Substitutions in a minibinder against MepB

The target is the MepB protein from Leuconostoc: MKSLKIINRVETNVLGMSVSGVTLEVQNSEYEGMTLQLGDHLVRARLAKKTPTKQGYFVVCWEKNCQNKNQPFTVENSPERLLVNITDGEQSGQFVFSKSILVRKSILSHDDVVGKMAFRVYPSWESNLNQTAKKTQDWQMPYFIDCSQSVLDKNKIAKLF

The starting design is an 88-residue minibinder: SKPVKDMTPAERKARLAELRIRLPLMKGSLPDAKAMVALLTAALAAGKGSDEDQDDLDELKIALEFELVALKPQIPEAKAEIAELEAQ

The predicted pose of the binder on its target:
């Protein structure tokens, strides 16, 4: 799985975090949807998809409810972190989103606010974005690890956990 | 996934039980996604709401289109695997 290769390079090799308890999601397999234990952190992971007509990378953040209908994830039932991995030719990266930023951006359902079914991520190599996409990229950048570099920033990666 | 011939009896039993639960859910999801894509296509063509509202509708439509693409081969693949498992 491409997601585990990126996790091994970043969290395992740079931070020395153990990987355990990998549970593949029944839904979302085309996004390599899983939950796993990274050290003492429970996380959800996704591999984002490139779409032909729009910049950025696409990822779903939904589950089936008890009526077999798609719904956004809730804050109550979400792990501490959402990892969004990207591989696109020679470029690769990982977003490590905290639960708190996902709540602040209403990606997770919280209180009476309905979350999002999907969203886009904009890695550092995405340029010439329209104003809305650039604003999204700007808030996402503190959570981004550019894995296209030969040397990764250990201090930045550690602070995301 | 692992080929059926390479599974242990315990693995085959667990896999068959899983697929018997999943297949009806996948078959139910297919028409729901098709209907919602049609509604979202019409809503986007009407062009109402803010730019942010339109982006949200478009992202939901894209998510459902990917779900449809995934479900179409998965349903017959699950049916075929169930048949192979039942033949063991």
């Amino acid at each position: 799985m491409k997601s585990l290769k990126i996790i091994n390079r970043v969290e395992t090799n740079v931070l020395g975090m153990s990987v355990s308890g990998v549970t593949l999601e029944v839904q979302n397999s085309e996004y390599e949807g899983m939950t796993l234990q990274l050290g003492d952190h429970l996380v959800r992971a996704r591999l984002a998809k490139k779409t032909p007509t729009k910049q950025g990378y696409f990822v779903v953040c939904w589950e089936k409810n008890c009526q077999n209908k798609n719904q956004p994830f809730t804050v109550e039932n979400s792990p501490e972190r959402l990892l969004v991995n990207i591989t696109d030719g020679e470029q690769s990266g990982q977003f490590v989103f905290s639960k708190s930023i996902l709540v602040r951006k209403s990606i997770l359902s919280h209180d009476d606010v309905v979350g999002k079914m999907a969203f886009r991520v904009y890695p550092s190599w995405e340029s010439n974005l329209n104003q809305t996409a650039k604003k999204t990229q700007d808030w996402q950048m503190p959570y981004f690890i550019d894995c296209s570099q030969s040397v990764l920033d250990k201090n930045k990666i550690a602070k995301l956990f | 996934s692992k080929p059926v011939k390479d599974m242990t009896p315990a693995e085959r039993k667990a896999r068959l039980a899983e697929l018997r639960i999943r297949l009806p859910l996948m078959k139910g999801s297919l028409p729901d996604a098709k209907a919602m894509v049609a509604l979202l296509t019409a809503a986007l063509a009407a062009g109402k709401g803010s730019d942010e509202d339109q982006d949200d509708l478009d992202e939901l439509k894209i998510a459902l289109e990917f779900e449809l693409v995934a479900l179409k081969p998965q349903i017959p693949e699950a049916k075929a695997e169930i048949a192979e498992l039942e033949a063991q």

All structures and binding effects described here are computed predictions, not laboratory measurements.

Q: Round 1 makes Glu59→Phe and Ala63→Leu in the binder's second helix. Glu59 forms salt bridges with target Lys54 and Arg120 and rests against Phe58, while Ala63 touches target Phe58 and Trp62. What do larger, nonpolar side chains do here?

A: They are predicted to diminish binding sharply, so the starting design remains the current lead. No reliable bound arrangement emerges. Crowding near target Phe58 is plausible, though neither substitution can be blamed alone.

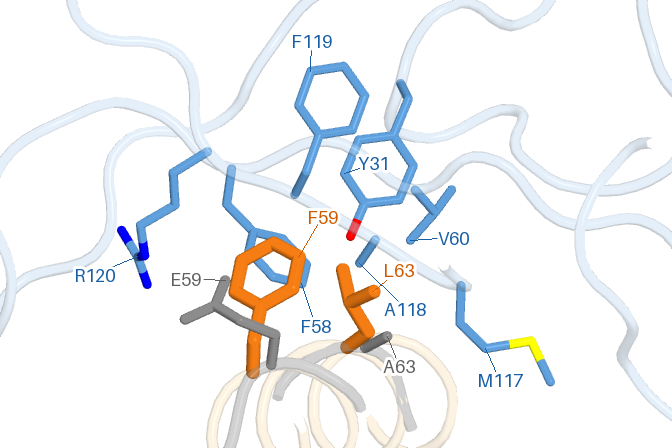
Glu59→Phe and Ala63→Leu are overlaid on the earlier pose near target Phe58, Val60 and Arg120, with old side chains gray, new ones orange and target residues blue. Dashes in these pictures mark polar contacts in a single prediction; the text goes by what most predictions agree on, which may be fewer bonds.

Q: Round 2 pairs Leu25→Tyr, in the first helix, with Glu59→Tyr. Leu25 touches target Asn68 and makes a backbone hydrogen bond to it; Glu59 pairs with target Lys54 and Arg120. How does this variant fare?

A: It is far less likely to bind, by the model, and cannot be placed with confidence. Both variants so far put an aromatic ring at binder position 59, which suggests limited room there, although the accompanying substitutions may contribute.

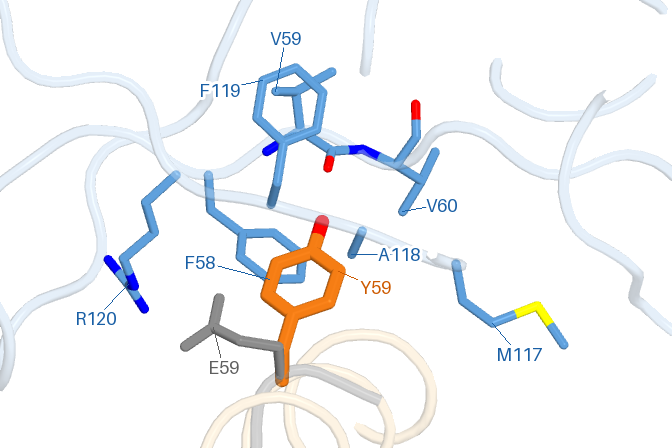
Glu59→Tyr is overlaid on the earlier pose beside target Phe58, Ala118, Phe119 and Arg120.

Q: Round 3 tries Glu67→Tyr alone. This second-helix glutamate lies against target Trp62, forms a salt bridge with Lys64 and hydrogen-bonds to Asn70. What follows?

A: Predicted binding falls steeply, and the substitution is dropped. With no trustworthy complex to inspect, the cause is uncertain, but a rigid, bulky ring may not fit where the flexible glutamate does.

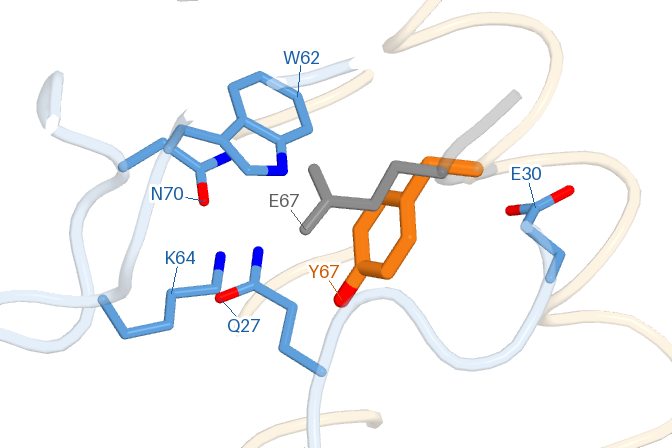
Glu67→Tyr is overlaid on the earlier pose near target Trp62, Lys64 and Asn70.

Q: Round 4 combines Arg22→Trp in the first helix with Phe66→Asp in the second. Arg22 touches target Val26, and Phe66 lies against target Lys49, Thr51 and Phe58. What is the effect?

A: By the model, this design is much less likely to bind, and its placement is unresolved. Exchanging a ring for a small charged group probably removes useful nonpolar packing, but the new tryptophan could also be responsible.

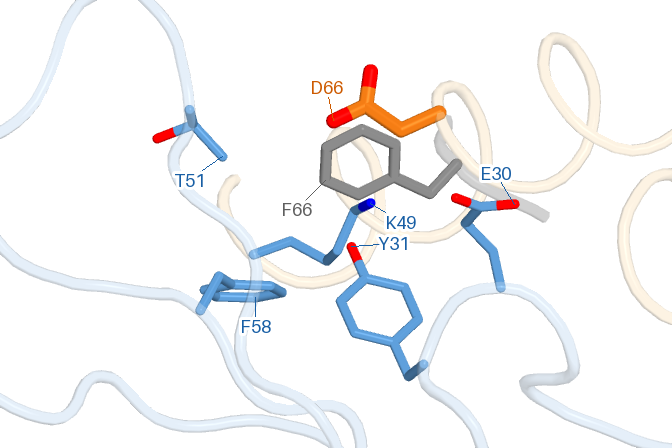
Phe66→Asp is shown with target Tyr31, Lys49, Thr51 and Phe58.

Q: Round 5 makes Leu64→Tyr in the second helix, where the leucine contacts target Trp62. How does a ring do at this position?

A: It is predicted to boost binding greatly, and this variant becomes the current lead. Tyr64 keeps the contact with target Trp62 and also reaches Asn70, while binder Gln74 gains a hydrogen bond to target Ser29. A broad ring with a polar tip probably suits a patch where a tryptophan adjoins an amide.

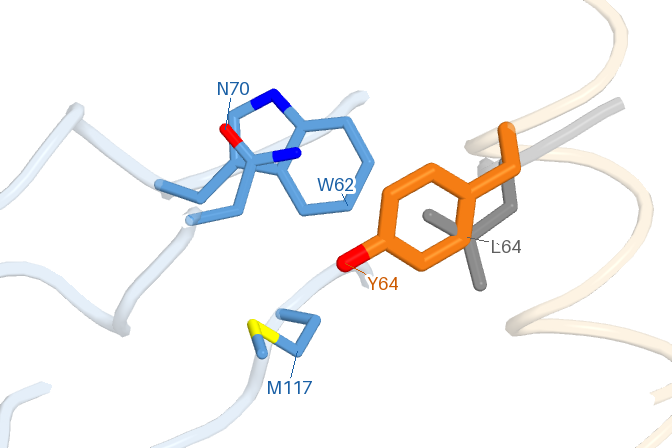
Leu64→Tyr appears beside target Trp62, Asn70 and Met117.

Q: Round 6 adds Glu59→Val and Pro73→Arg, both in the second helix. Glu59 bridges to target Lys54 and Arg120 and touches Phe58; Pro73 has no consistent target contact. How does the pair compare with the current lead?

A: The design is more likely to bind, by the model, and takes over as the current lead, with Tyr64 retained. Val59 nestles against target Phe58, Ala118, Phe119 and Arg120, and Arg73 forms a salt bridge with target Glu30. Binder Asp55 now pairs with target Arg120 and touches Thr132, though a few contacts lapse, including the bond from Gln74 to target Ser29.

Compact valine may fit where rings do not, and replacing proline may steady the helix while adding a charge pair. The credit cannot be divided between them.

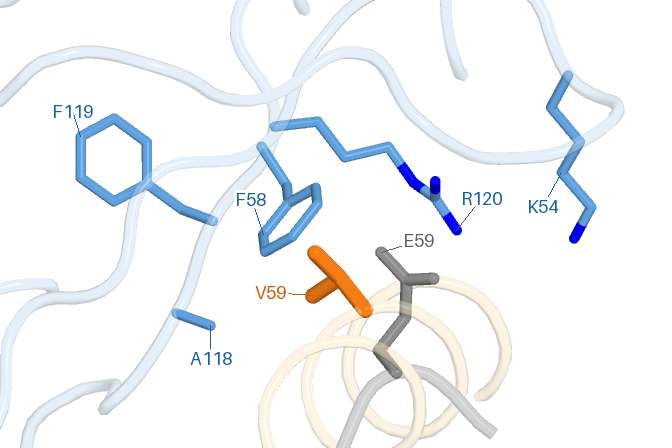
Glu59→Val is drawn among target Lys54, Phe58, Ala118, Phe119 and Arg120.

Q: Round 7 tries Asp51→Ser and Glu67→Ser in the second helix. Asp51 only grazes target Thr132, whereas Glu67 engages target Trp62, Lys64 and Asn70. What happens with two serines?

A: Predicted binding hardly changes, and the current lead stays. Ser51 has no lasting contact; Ser67 touches target Trp62 and hydrogen-bonds to Tyr31. The first helix trades contacts with target Asn68 for more with Val26. These new interactions may offset the lost ones.

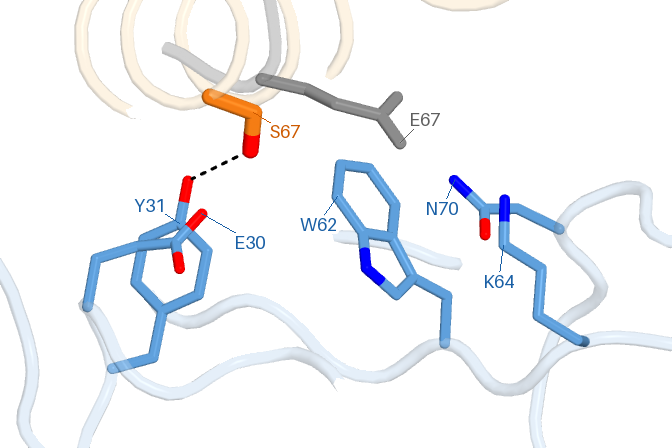
Glu67→Ser is shown with target Tyr31, Trp62, Lys64 and Asn70.

Q: Round 8 makes Phe66→Tyr and Glu67→Asp. In the current lead, Phe66 rests on target Lys49, Pro52 and Phe58, and Glu67 meets target Trp62, Lys64 and Asn70. Where does this pair rank?

A: It is about as likely to bind, by the model, and is not kept. Tyr66 contacts target Tyr31, Lys49 and Phe58, while Asp67 touches target Trp62 and hydrogen-bonds to Tyr31. The first helix again releases target Asn68. Keeping a ring at binder position 66 probably preserves the important packing.

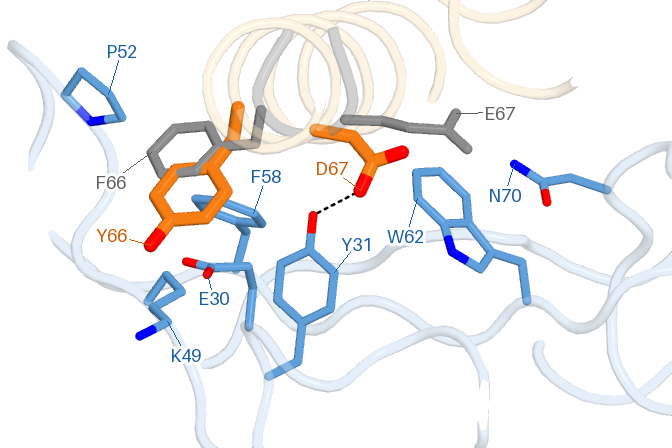
Phe66→Tyr and Glu67→Asp appear with target Tyr31, Lys49, Phe58 and Trp62.

Q: Round 9 tests Leu25→Gln. The leucine leans on target Asn68 and shares a backbone hydrogen bond with it. What does a polar replacement do?

A: It leaves predicted binding about level, so leucine stays. Gln25 loses the packing but keeps the backbone bond, suggesting that the leucine side chain contributes little.

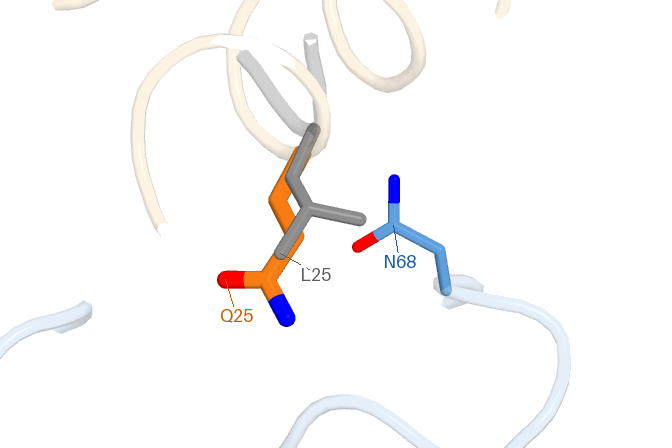
Leu25→Gln is drawn next to target Asn68.

Q: Round 10 lengthens a second-helix acid with Asp55→Glu. Asp55 sits against target Arg120 and Thr132, forming a salt bridge with the arginine. What is the result?

A: The model sees no real difference, and Asp55 is retained. Glu55 still pairs with target Arg120 and touches Thr132, so either length seems able to deliver the charge.

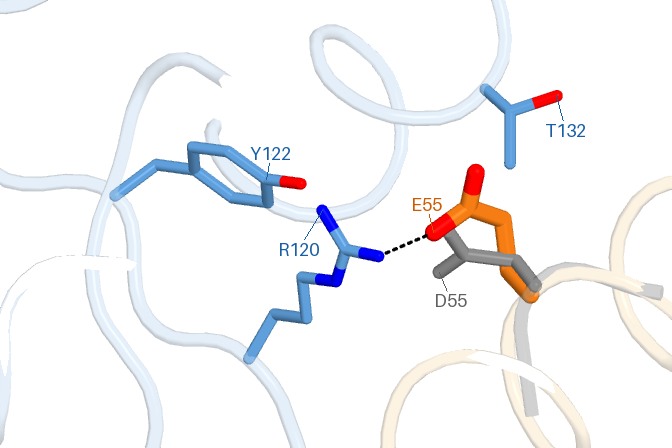
Asp55→Glu is shown near target Arg120, Tyr122 and Thr132.

Q: Round 11 introduces Ala38→Pro in the first helix, at a residue with no regular target contact. How does the design respond?

A: Its predicted chance of binding is much the same, and the current lead holds. Pro38 also stays clear of the target. Elsewhere, contacts with target Asn68 give way to ones with Val26, Tyr31 and Phe58. Proline often disturbs helices, but any distortion here may be too remote to matter.

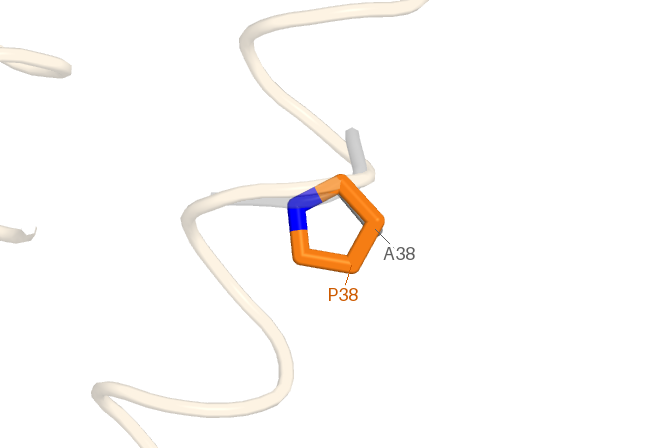
Ala38→Pro is shown with no target residue near enough to draw.

Q: Round 12 makes Asp32→Leu in the first helix. Asp32 lies along target Lys69 and forms a salt bridge with it. What comes of removing the charge?

A: Binding is predicted to be essentially unchanged, and the substitution is set aside. Leu32 still touches target Lys69. Surface salt bridges often add little because water competes for both charges, which may apply here.

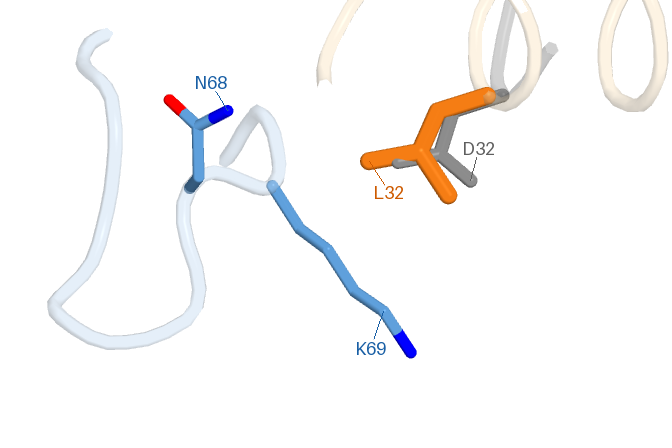
Asp32→Leu appears beside target Asn68 and Lys69.

Q: Round 13 combines Asp55→Leu and Ala63→Pro in the second helix. Asp55 pairs with target Arg120 and touches Thr132; Ala63 sits against target Trp62. What does the model expect?

A: The pair is predicted to diminish binding severely and is discarded. Leu55 keeps only target Thr132. Pro63 touches target Phe58, Val60 and Trp62, but binder Val59 loses target Phe58, and binder Glu67 loses target Trp62. Proline may distort the helix in the middle of the binding face, and the missing salt bridge may also cost; the effects are not separated.

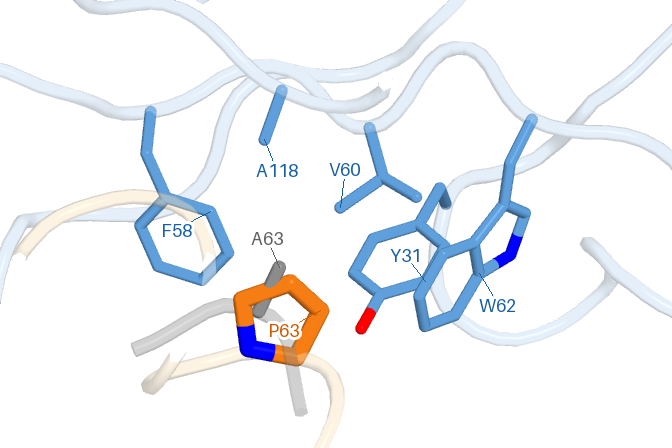
Ala63→Pro is drawn with target Phe58, Val60 and Trp62.

Q: Round 14 tries Gln74→Arg in the second helix. In the current lead, Gln74 hydrogen-bonds to target Glu30. What does a positive charge do here?

A: The variant is neither clearly more nor less likely to bind, by the model, so Gln74 remains. Arg74 forms a salt bridge with target Glu30 and a hydrogen bond with target Ser29. Binder Arg73 already pairs with that glutamate, so another arginine may be redundant.

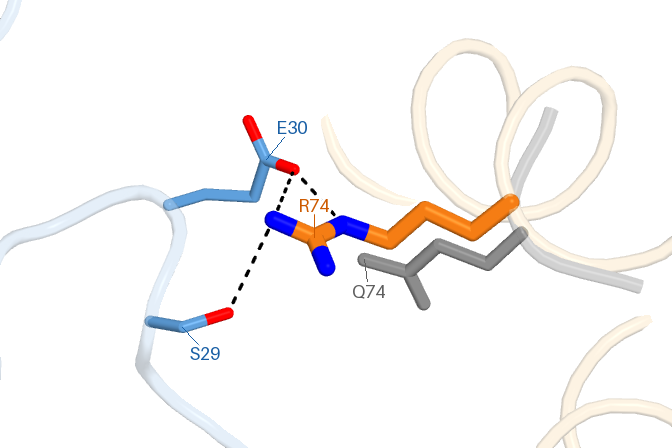
Gln74→Arg is shown with target Ser29 and Glu30.

Q: Round 15 makes Glu67→Met alone, replacing the acid that touches target Trp62 and bonds with Lys64 and Asn70. How does methionine compare?

A: The two come out about even in predicted binding, and the current lead stands. Met67 keeps only the contact with target Trp62, so the polar bonds appear dispensable. This fits bulk as tyrosine's problem in round 3, although that substitution is made in the starting design.

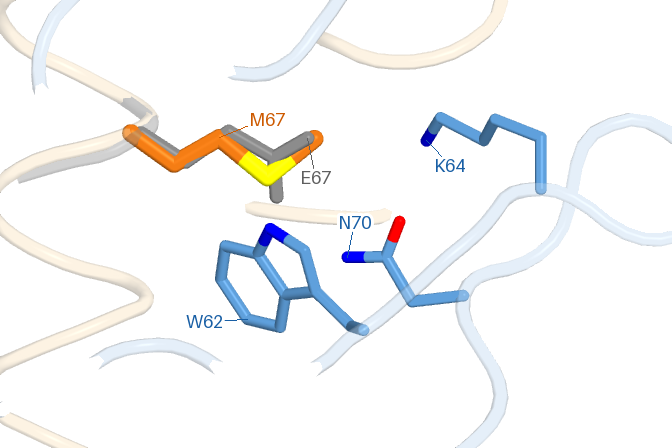
Glu67→Met appears near target Trp62, Lys64 and Asn70.

Q: Round 16 pairs Asp51→Met with Tyr64→Phe. Asp51 brushes target Thr132, while Tyr64 lies against target Trp62 and Asn70 and hydrogen-bonds to the latter. What is the outcome?

A: Modelled binding stays about the same, and neither substitution is adopted. Met51 likewise only skims target Thr132. Phe64 contacts target Trp62, Asn70 and Met117, and binder Glu67 loses its bonds to target Lys64 and Asn70. The ring at position 64 probably matters more than its hydroxyl.

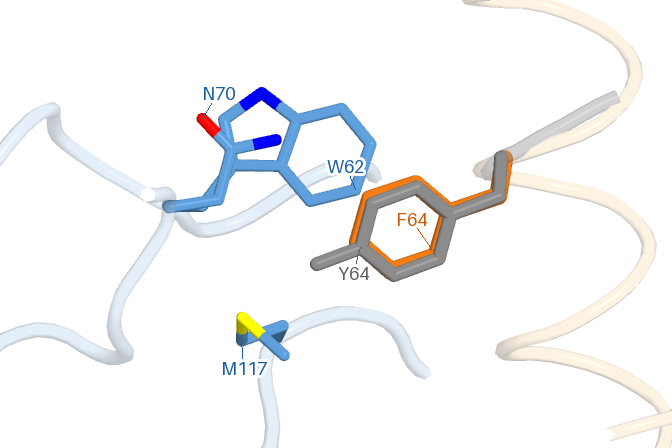
Tyr64→Phe is drawn beside target Trp62, Asn70 and Met117.

The best design overall comes from round 6 and carries Glu59→Val, Leu64→Tyr and Pro73→Arg. By the model, it is far more likely to bind than the start, and its interface is predicted with confidence.

Its sequence is: SKPVKDMTPAERKARLAELRIRLPLMKGSLPDAKAMVALLTAALAAGKGSDEDQDDLDVLKIAYEFELVALKRQIPEAKAEIAELEAQ

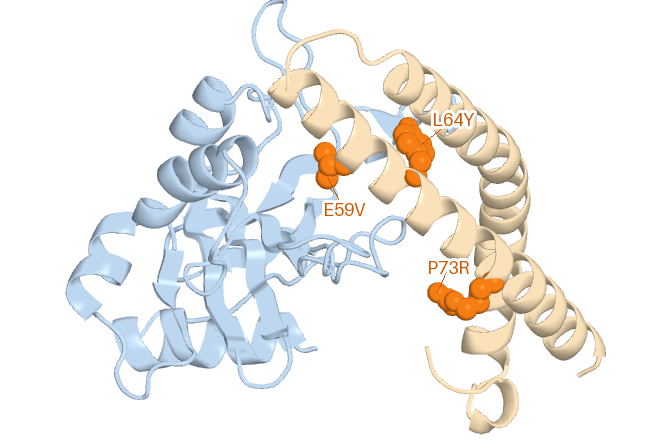
The whole final complex has the target in pale blue and the binder in pale orange, with side chains that differ from the start as orange spheres.

The predictions favor a binder whose second helix covers target Phe58 and Trp62 with well-sized side chains. The clearest preference is an aromatic ring at binder position 64, beside target Trp62 and Asn70. Compact, nonpolar Val59 and an Arg73 facing target Glu30 are favored as a pair. A ring at binder position 66, alanine at 63 and an acid at 55 facing target Arg120 seem worth keeping, though the evidence against replacing them comes from paired substitutions.

Binder positions 25, 32, 38, 51 and 74 allow some variation, and 67 accepts small or flexible side chains that still touch target Trp62. The predictions disfavor tyrosine at 67 and, less certainly, aromatic rings at 59, leucine or proline at 63, and aspartate at 66.